# Mutating a nanobody against immunity protein 51

The target was immunity protein 51 of a polymorphic toxin system from Actinomycetes.

Target sequence: MVTEADFAAFTAVSLVQGSTSNSVIFSPGGSTDRHTLGVFAEAGLEGGGYDWQGAVHALALDRDEDLPNRFRFDSEAGMFCAYGTDLAALHAVAGLVEELIADEALLRASLVKAGEKDLLD

Starting nanobody, numbered sequentially rather than by an antibody scheme: QVQLVESGGGLVQAGGSLRLSCGASGTIFNIIYMGWYRQASGKQRELVASIVNNGKTDYADSVKGRFTISRDNAKNTVYLQMNSLKPEDTAVYYCKAFYHDDGSIGSYWGQGTQVTVSS

In silico complex, binder last:
């Protein structure tokens, strides 16, 4: 069973508690992910929260088509956000963000897929 | 409705210290992230320091060991203690807050406060 403690190892992503659900948040442009801005720029994107949402959404569908049904996105220009009550789903989402930060080729491929699936904007 | 107000900026000689404050006005629920960003003339805005409500912090490499972010949850106020200031720290410093609870979302910026470090 996934617990809040299982999120402690993530570097860029944080789990935070809300009133009735939990949120996975990530503020793009910090020290952990600044190296990815060039990848977004190649795609004509600023690399904000909506752009990260699109990349994560596309990767999630490739990995587990049901995963996006187990949480909700609620991103904005300056913040990636996924929320829900299923900690295992949120942990998987957090992991996808961390993979995309660590692997620019994967991020590039996921942005192409996000564009093809109309998940950007 | 949340408004962020920065204070504490000004002119200081290299090696000096400043303490920035950012207070949130209004009724505030679930501010889950607060941070300081800066923008030098002709440059892009960059993260300086951030704090999540679980205590996790992040710092730009250029300020590690010199700047400290802290938060007073009771006052919904974030602070940036800036020590050993350098001319390169000259910029407008902006406060940011992010609020989210069950589909109710807000991202707020302050108007900025100028920090000028003279050599």

Nothing here was measured, and every structure and outcome is a computed prediction.

Trial 1. The starting nanobody, the first reference, received I to L at position 32 in CDR1, where isoleucine packed against target V16 and I25. Predicted affinity was lower. Leucine kept only the V16 contact, and binder D101 lost a hydrogen bond to the target S19 backbone. Isoleucine's branching probably fitted this hydrophobic patch better.

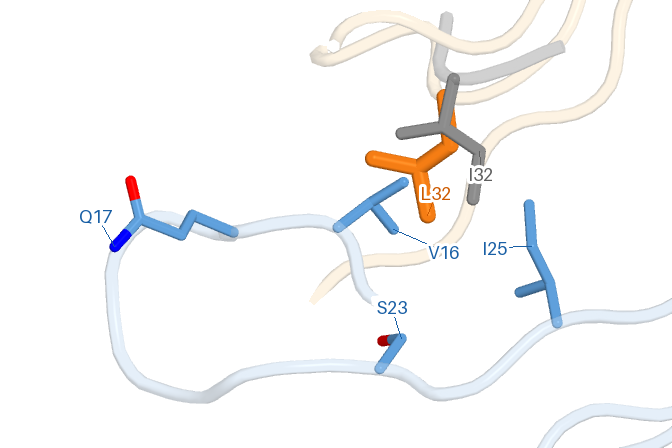
I to L at position 32 near target V16, Q17, S23 and I25, with the old side chain gray, the new one orange and target residues blue. Dashes in these pictures mark polar contacts in a single prediction; the text follows the consensus of the predictions, so the two can differ.

Trial 2. D to N at position 58 in CDR2 was paired with I to F at position 105 in CDR3. The aspartate had hydrogen-bonded to target S31, and the isoleucine had rested on target D74 and E76. The calculation disfavored the pair. Asparagine only grazed the target and phenylalanine lost the E76 contact, although binder Y59 and D61 gained contacts with S31. Either mutation could have been responsible.

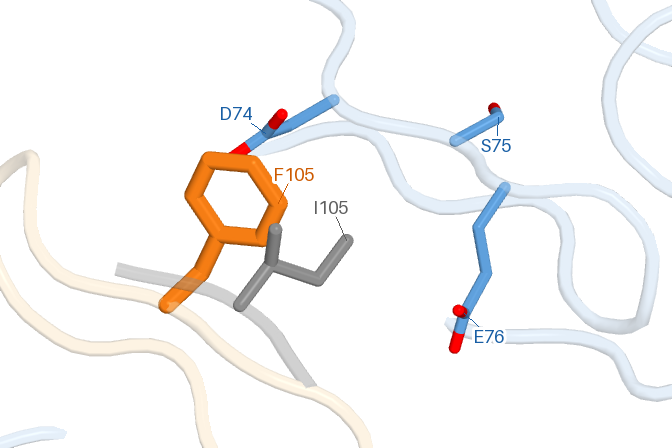
I to F at position 105, beside target D74, S75 and E76.

Trial 3. F to Q at position 98 in CDR3 replaced a ring lying against target E76 and M79. The predicted loss was large. The variant could not be placed reliably on the target, so its contacts were unknown. A flexible polar side chain was probably a poor substitute for aromatic packing on methionine.

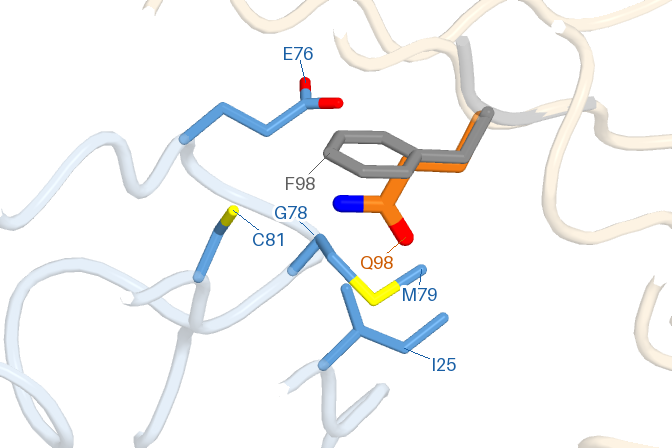
F to Q at position 98, laid onto the reference pose near target E76, G78 and M79.

Trial 4. D to L at position 101 in CDR3 replaced an aspartate hydrogen-bonded to the backbone and side chain of target S19. The modelled interaction got weaker. Leucine found no stable contact, and binder D102 lost a bond to target T20. This polar loop appeared to need hydrogen-bonding partners, a role leucine's side chain cannot fill.

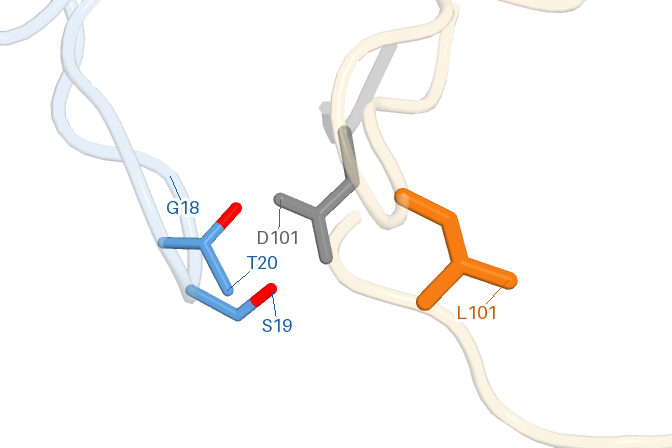
D to L at position 101, beside target G18, S19 and T20.

Trial 5. Y to E at position 33 in CDR1 replaced a ring packed against target S27 and M79. The calculation favored it, and this design became the reference. Glutamate kept the M79 contact and hydrogen-bonded to S27, probably a better match for that hydroxyl. Binder I32, D58 and F98 gained packing on target M79, S31 and G78, respectively, while binder S107 lost its bond to target E76.

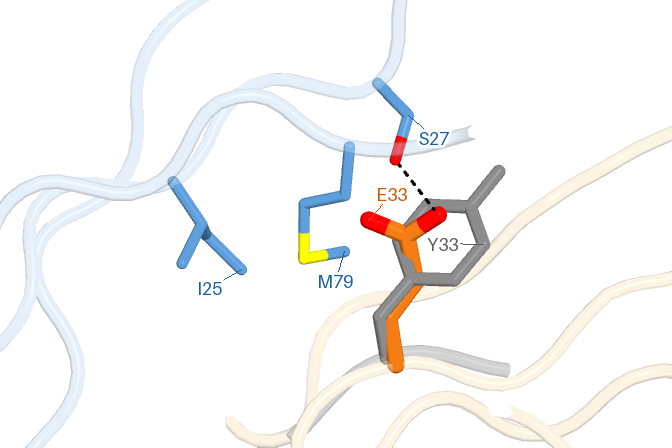
Y to E at position 33, beside target I25, S27 and M79.

Trial 6. F to Y at position 98 added a hydroxyl to the ring touching target E76, G78 and M79. This was predicted to be harmful. Tyrosine kept those contacts and bonded to the G78 backbone, but binder I32, D58 and H100 lost packing on target M79, S31 and D74, respectively. The new bond may not have repaid the losses elsewhere.

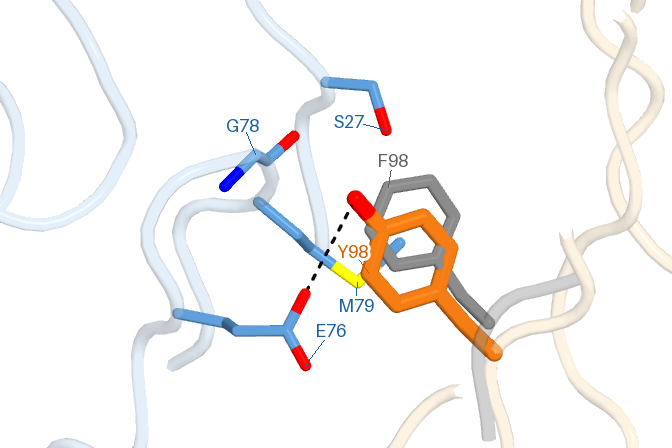
F to Y at position 98, beside target S27, E76, G78 and M79.

Trial 7. D to Y at position 58 came with D to E at position 102 in CDR3. Binder D58 had contacted target G30 and hydrogen-bonded to S31, while binder D102 had bonded to target T20 and S21. Predicted affinity was far lower. No reliable binding arrangement emerged. Larger side chains may have fitted poorly against these loops, but the two effects could not be separated.

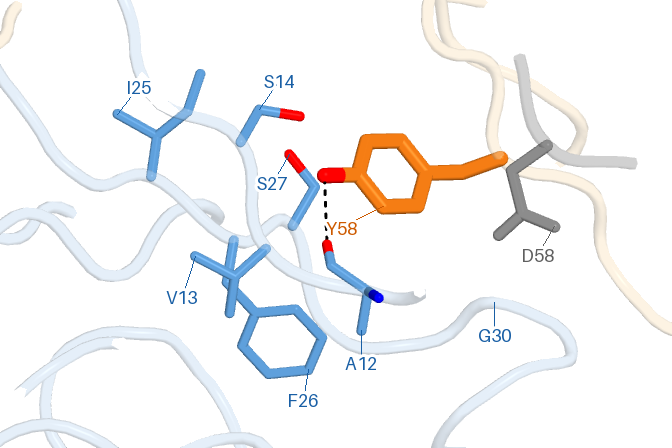
D to Y at position 58, with target residues including S14, I25, S27 and G30.

Trial 8. F to Y at position 98 was combined with I to L at position 105. The phenylalanine had touched target E76, G78 and M79, and the isoleucine target D74, S75, E76 and C81. The result was a predicted gain, and both mutations entered the reference. Tyrosine added hydrogen bonds to E76 and the G78 backbone. Leucine traded C81 for M79 and bonded to D74 through its own backbone. Since tyrosine alone had been disfavored, leucine apparently made the difference, either by itself or by helping the ring settle.

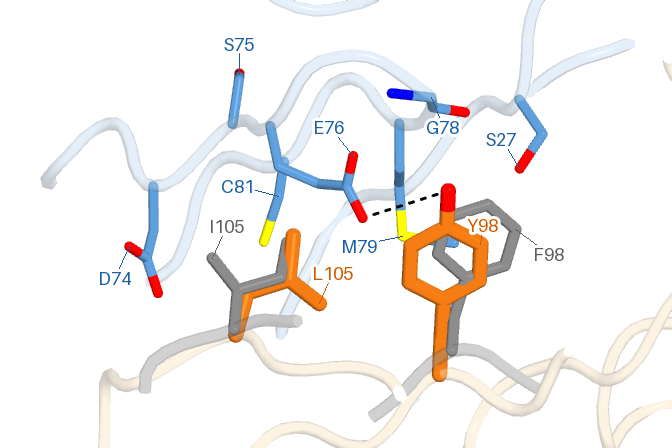
I to L at position 105 and F to Y at position 98, near target D74, E76, G78 and M79.

Trial 9. E to Y at position 33 restored the original residue in place of a glutamate that bonded to target S27 and touched M79. The modelled interaction weakened. Tyrosine lay against both but made no hydrogen bond, and binder N54 lost its bond to target S14. This supported the idea that glutamate's bond to S27 mattered.

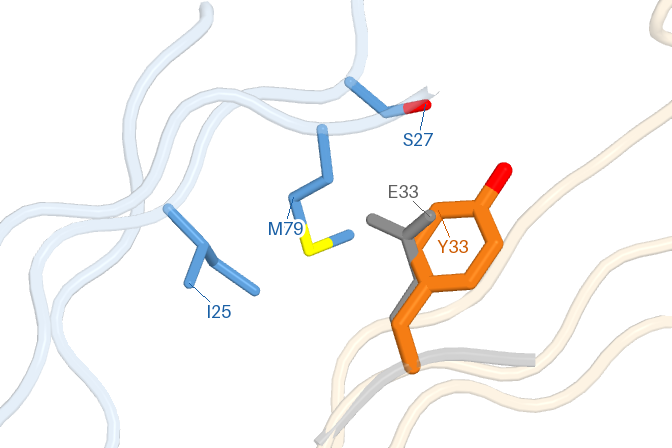
E to Y at position 33, beside target I25, S27 and M79.

Trial 10. I to F at position 32 enlarged a side chain nestled against target V16, I25 and M79. The calculation strongly disfavored it, and gave no dependable model of the complex. Together with the leucine result, this suggested that the patch required a particular shape as well as hydrophobicity.

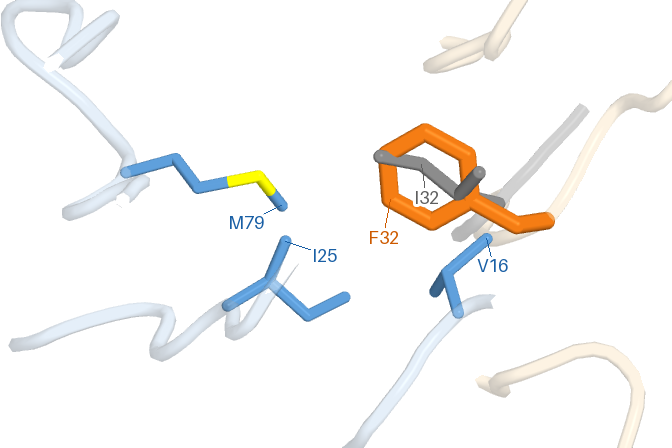
I to F at position 32, beside target V16, I25 and M79.

Trial 11. H to W at position 100 in CDR3 replaced a histidine that bonded to target S23 and D74 and packed against C81 and Y83. Predicted affinity was higher, making this the reference. Tryptophan retained the D74 bond and Y83 contact while spreading across target Q17, G18, S21, N22 and S23. Binder D101 and D102 also gained bonds to the target S19 backbone. The larger ring probably helped by covering more surface while still donating a hydrogen bond.

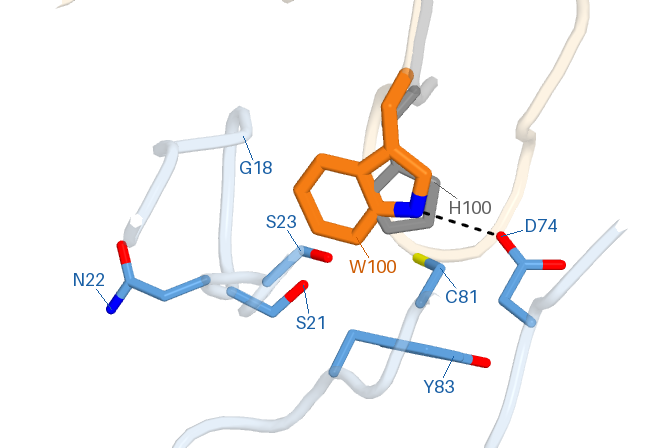
H to W at position 100, near target G18, S21, N22, S23, D74 and Y83.

Trial 12. E to D at position 33 shortened the side chain that bonded to target S27 and touched M79. A predicted loss followed. Aspartate kept both interactions, so the contacts did not explain the result. Glutamate's extra reach may have allowed better geometry.

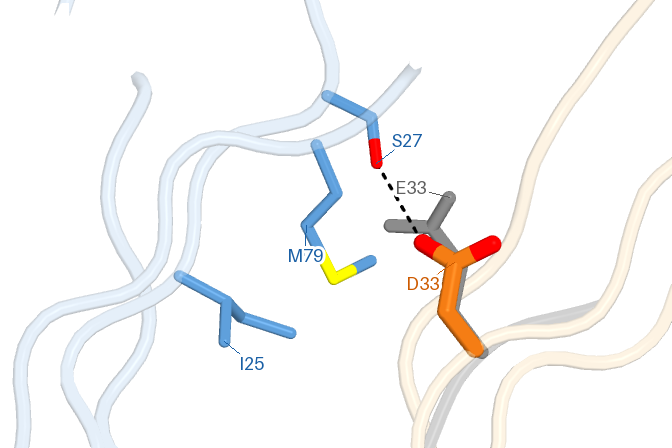
E to D at position 33, beside target I25, S27 and M79.

Trial 13. Y to D at position 59 in CDR2 changed a residue that bonded to target S31 through its own backbone. The mutation was predicted to be harmless, without a clear gain, and was not kept. The same bonds persisted, probably because they did not depend on the side chain.

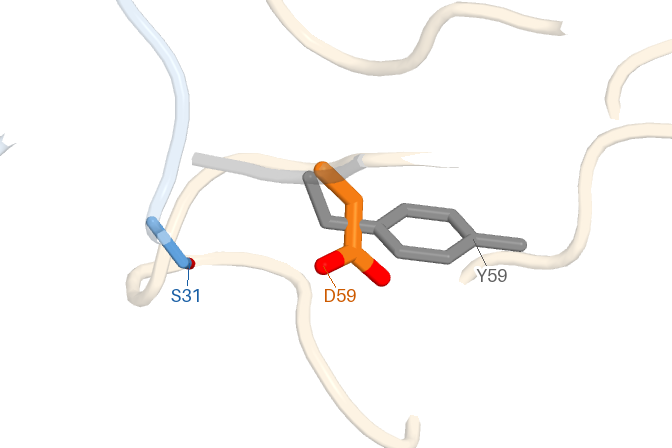
Y to D at position 59, beside target S31.

Trial 14. G to H at position 103 in CDR3 added a side chain where glycine only brushed target D74 and Y83. The calculation disfavored it. Histidine engaged them no further. Elsewhere, binder S107 regained its bond to target E76, but binder I32 lost packing on target M79 and binder D61 lost a backbone bond to target S31. Glycine's flexibility may have suited the loop.

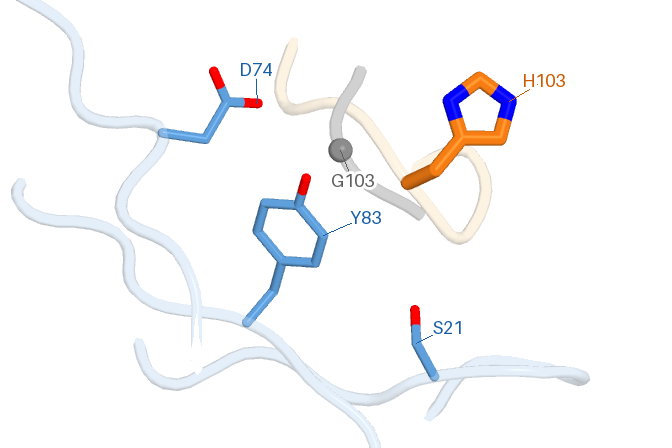
G to H at position 103, beside target S21, D74 and Y83.

Trial 15. N to D at position 54 in CDR2 put a charge on a residue hydrogen-bonded to target S14. Predicted affinity was about the same, and the reference stood. The similarly shaped aspartate kept that bond, which apparently sufficed even though binder K56 lost bonds to the backbone of target F10 and V13.

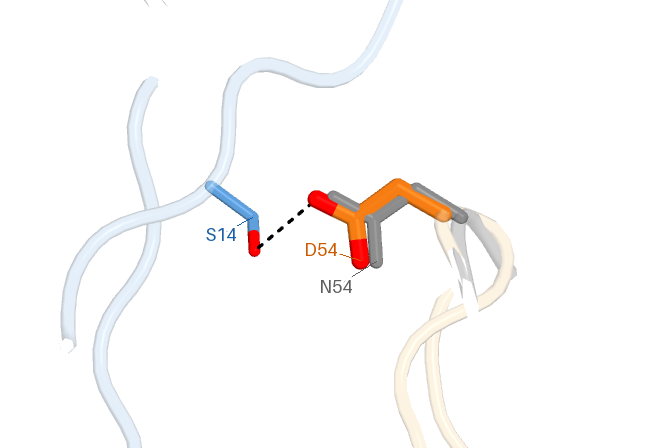
N to D at position 54, beside target S14.

Trial 16. N to S at position 54 shortened that same partner of target S14. This was predicted to be harmful. Serine made no lasting contact, and binder D61 lost its backbone bond to target S31. Unlike asparagine and aspartate, serine was probably too short to reach S14.

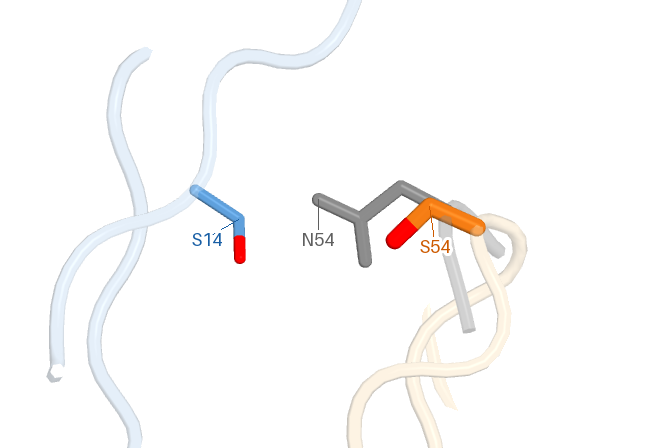
N to S at position 54, beside target S14.

The best design came from trial 11, with predicted affinity far higher than at the start. It carried Y to E at position 33, F to Y at position 98, H to W at position 100 and I to L at position 105.

Final sequence: QVQLVESGGGLVQAGGSLRLSCGASGTIFNIIEMGWYRQASGKQRELVASIVNNGKTDYADSVKGRFTISRDNAKNTVYLQMNSLKPEDTAVYYCKAYYWDDGSLGSYWGQGTQVTVSS

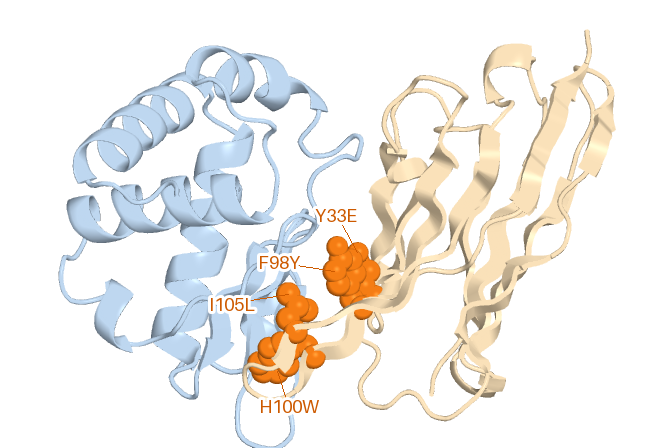
The final complex, with the target pale blue, the binder pale orange and side chains that differ from the start as orange spheres.

Against this target, the predictions favored closely fitted packing around target V16, I25 and M79, with isoleucine at binder position 32 and tyrosine at 98 paired with leucine at 105. They also favored glutamate at 33 to reach target S27, and tryptophan at 100 to cover a broad surface while bonding to target D74. The polar edges were best served by asparagine or aspartate at binder position 54 and aspartate at 101. The aspartates at 58 and 102 also appeared worth keeping, although they were changed only in paired mutations. The calculations argued against leucine or phenylalanine at 32, tyrosine or aspartate at 33, serine at 54, glutamine at 98, leucine at 101 and histidine in place of glycine at 103.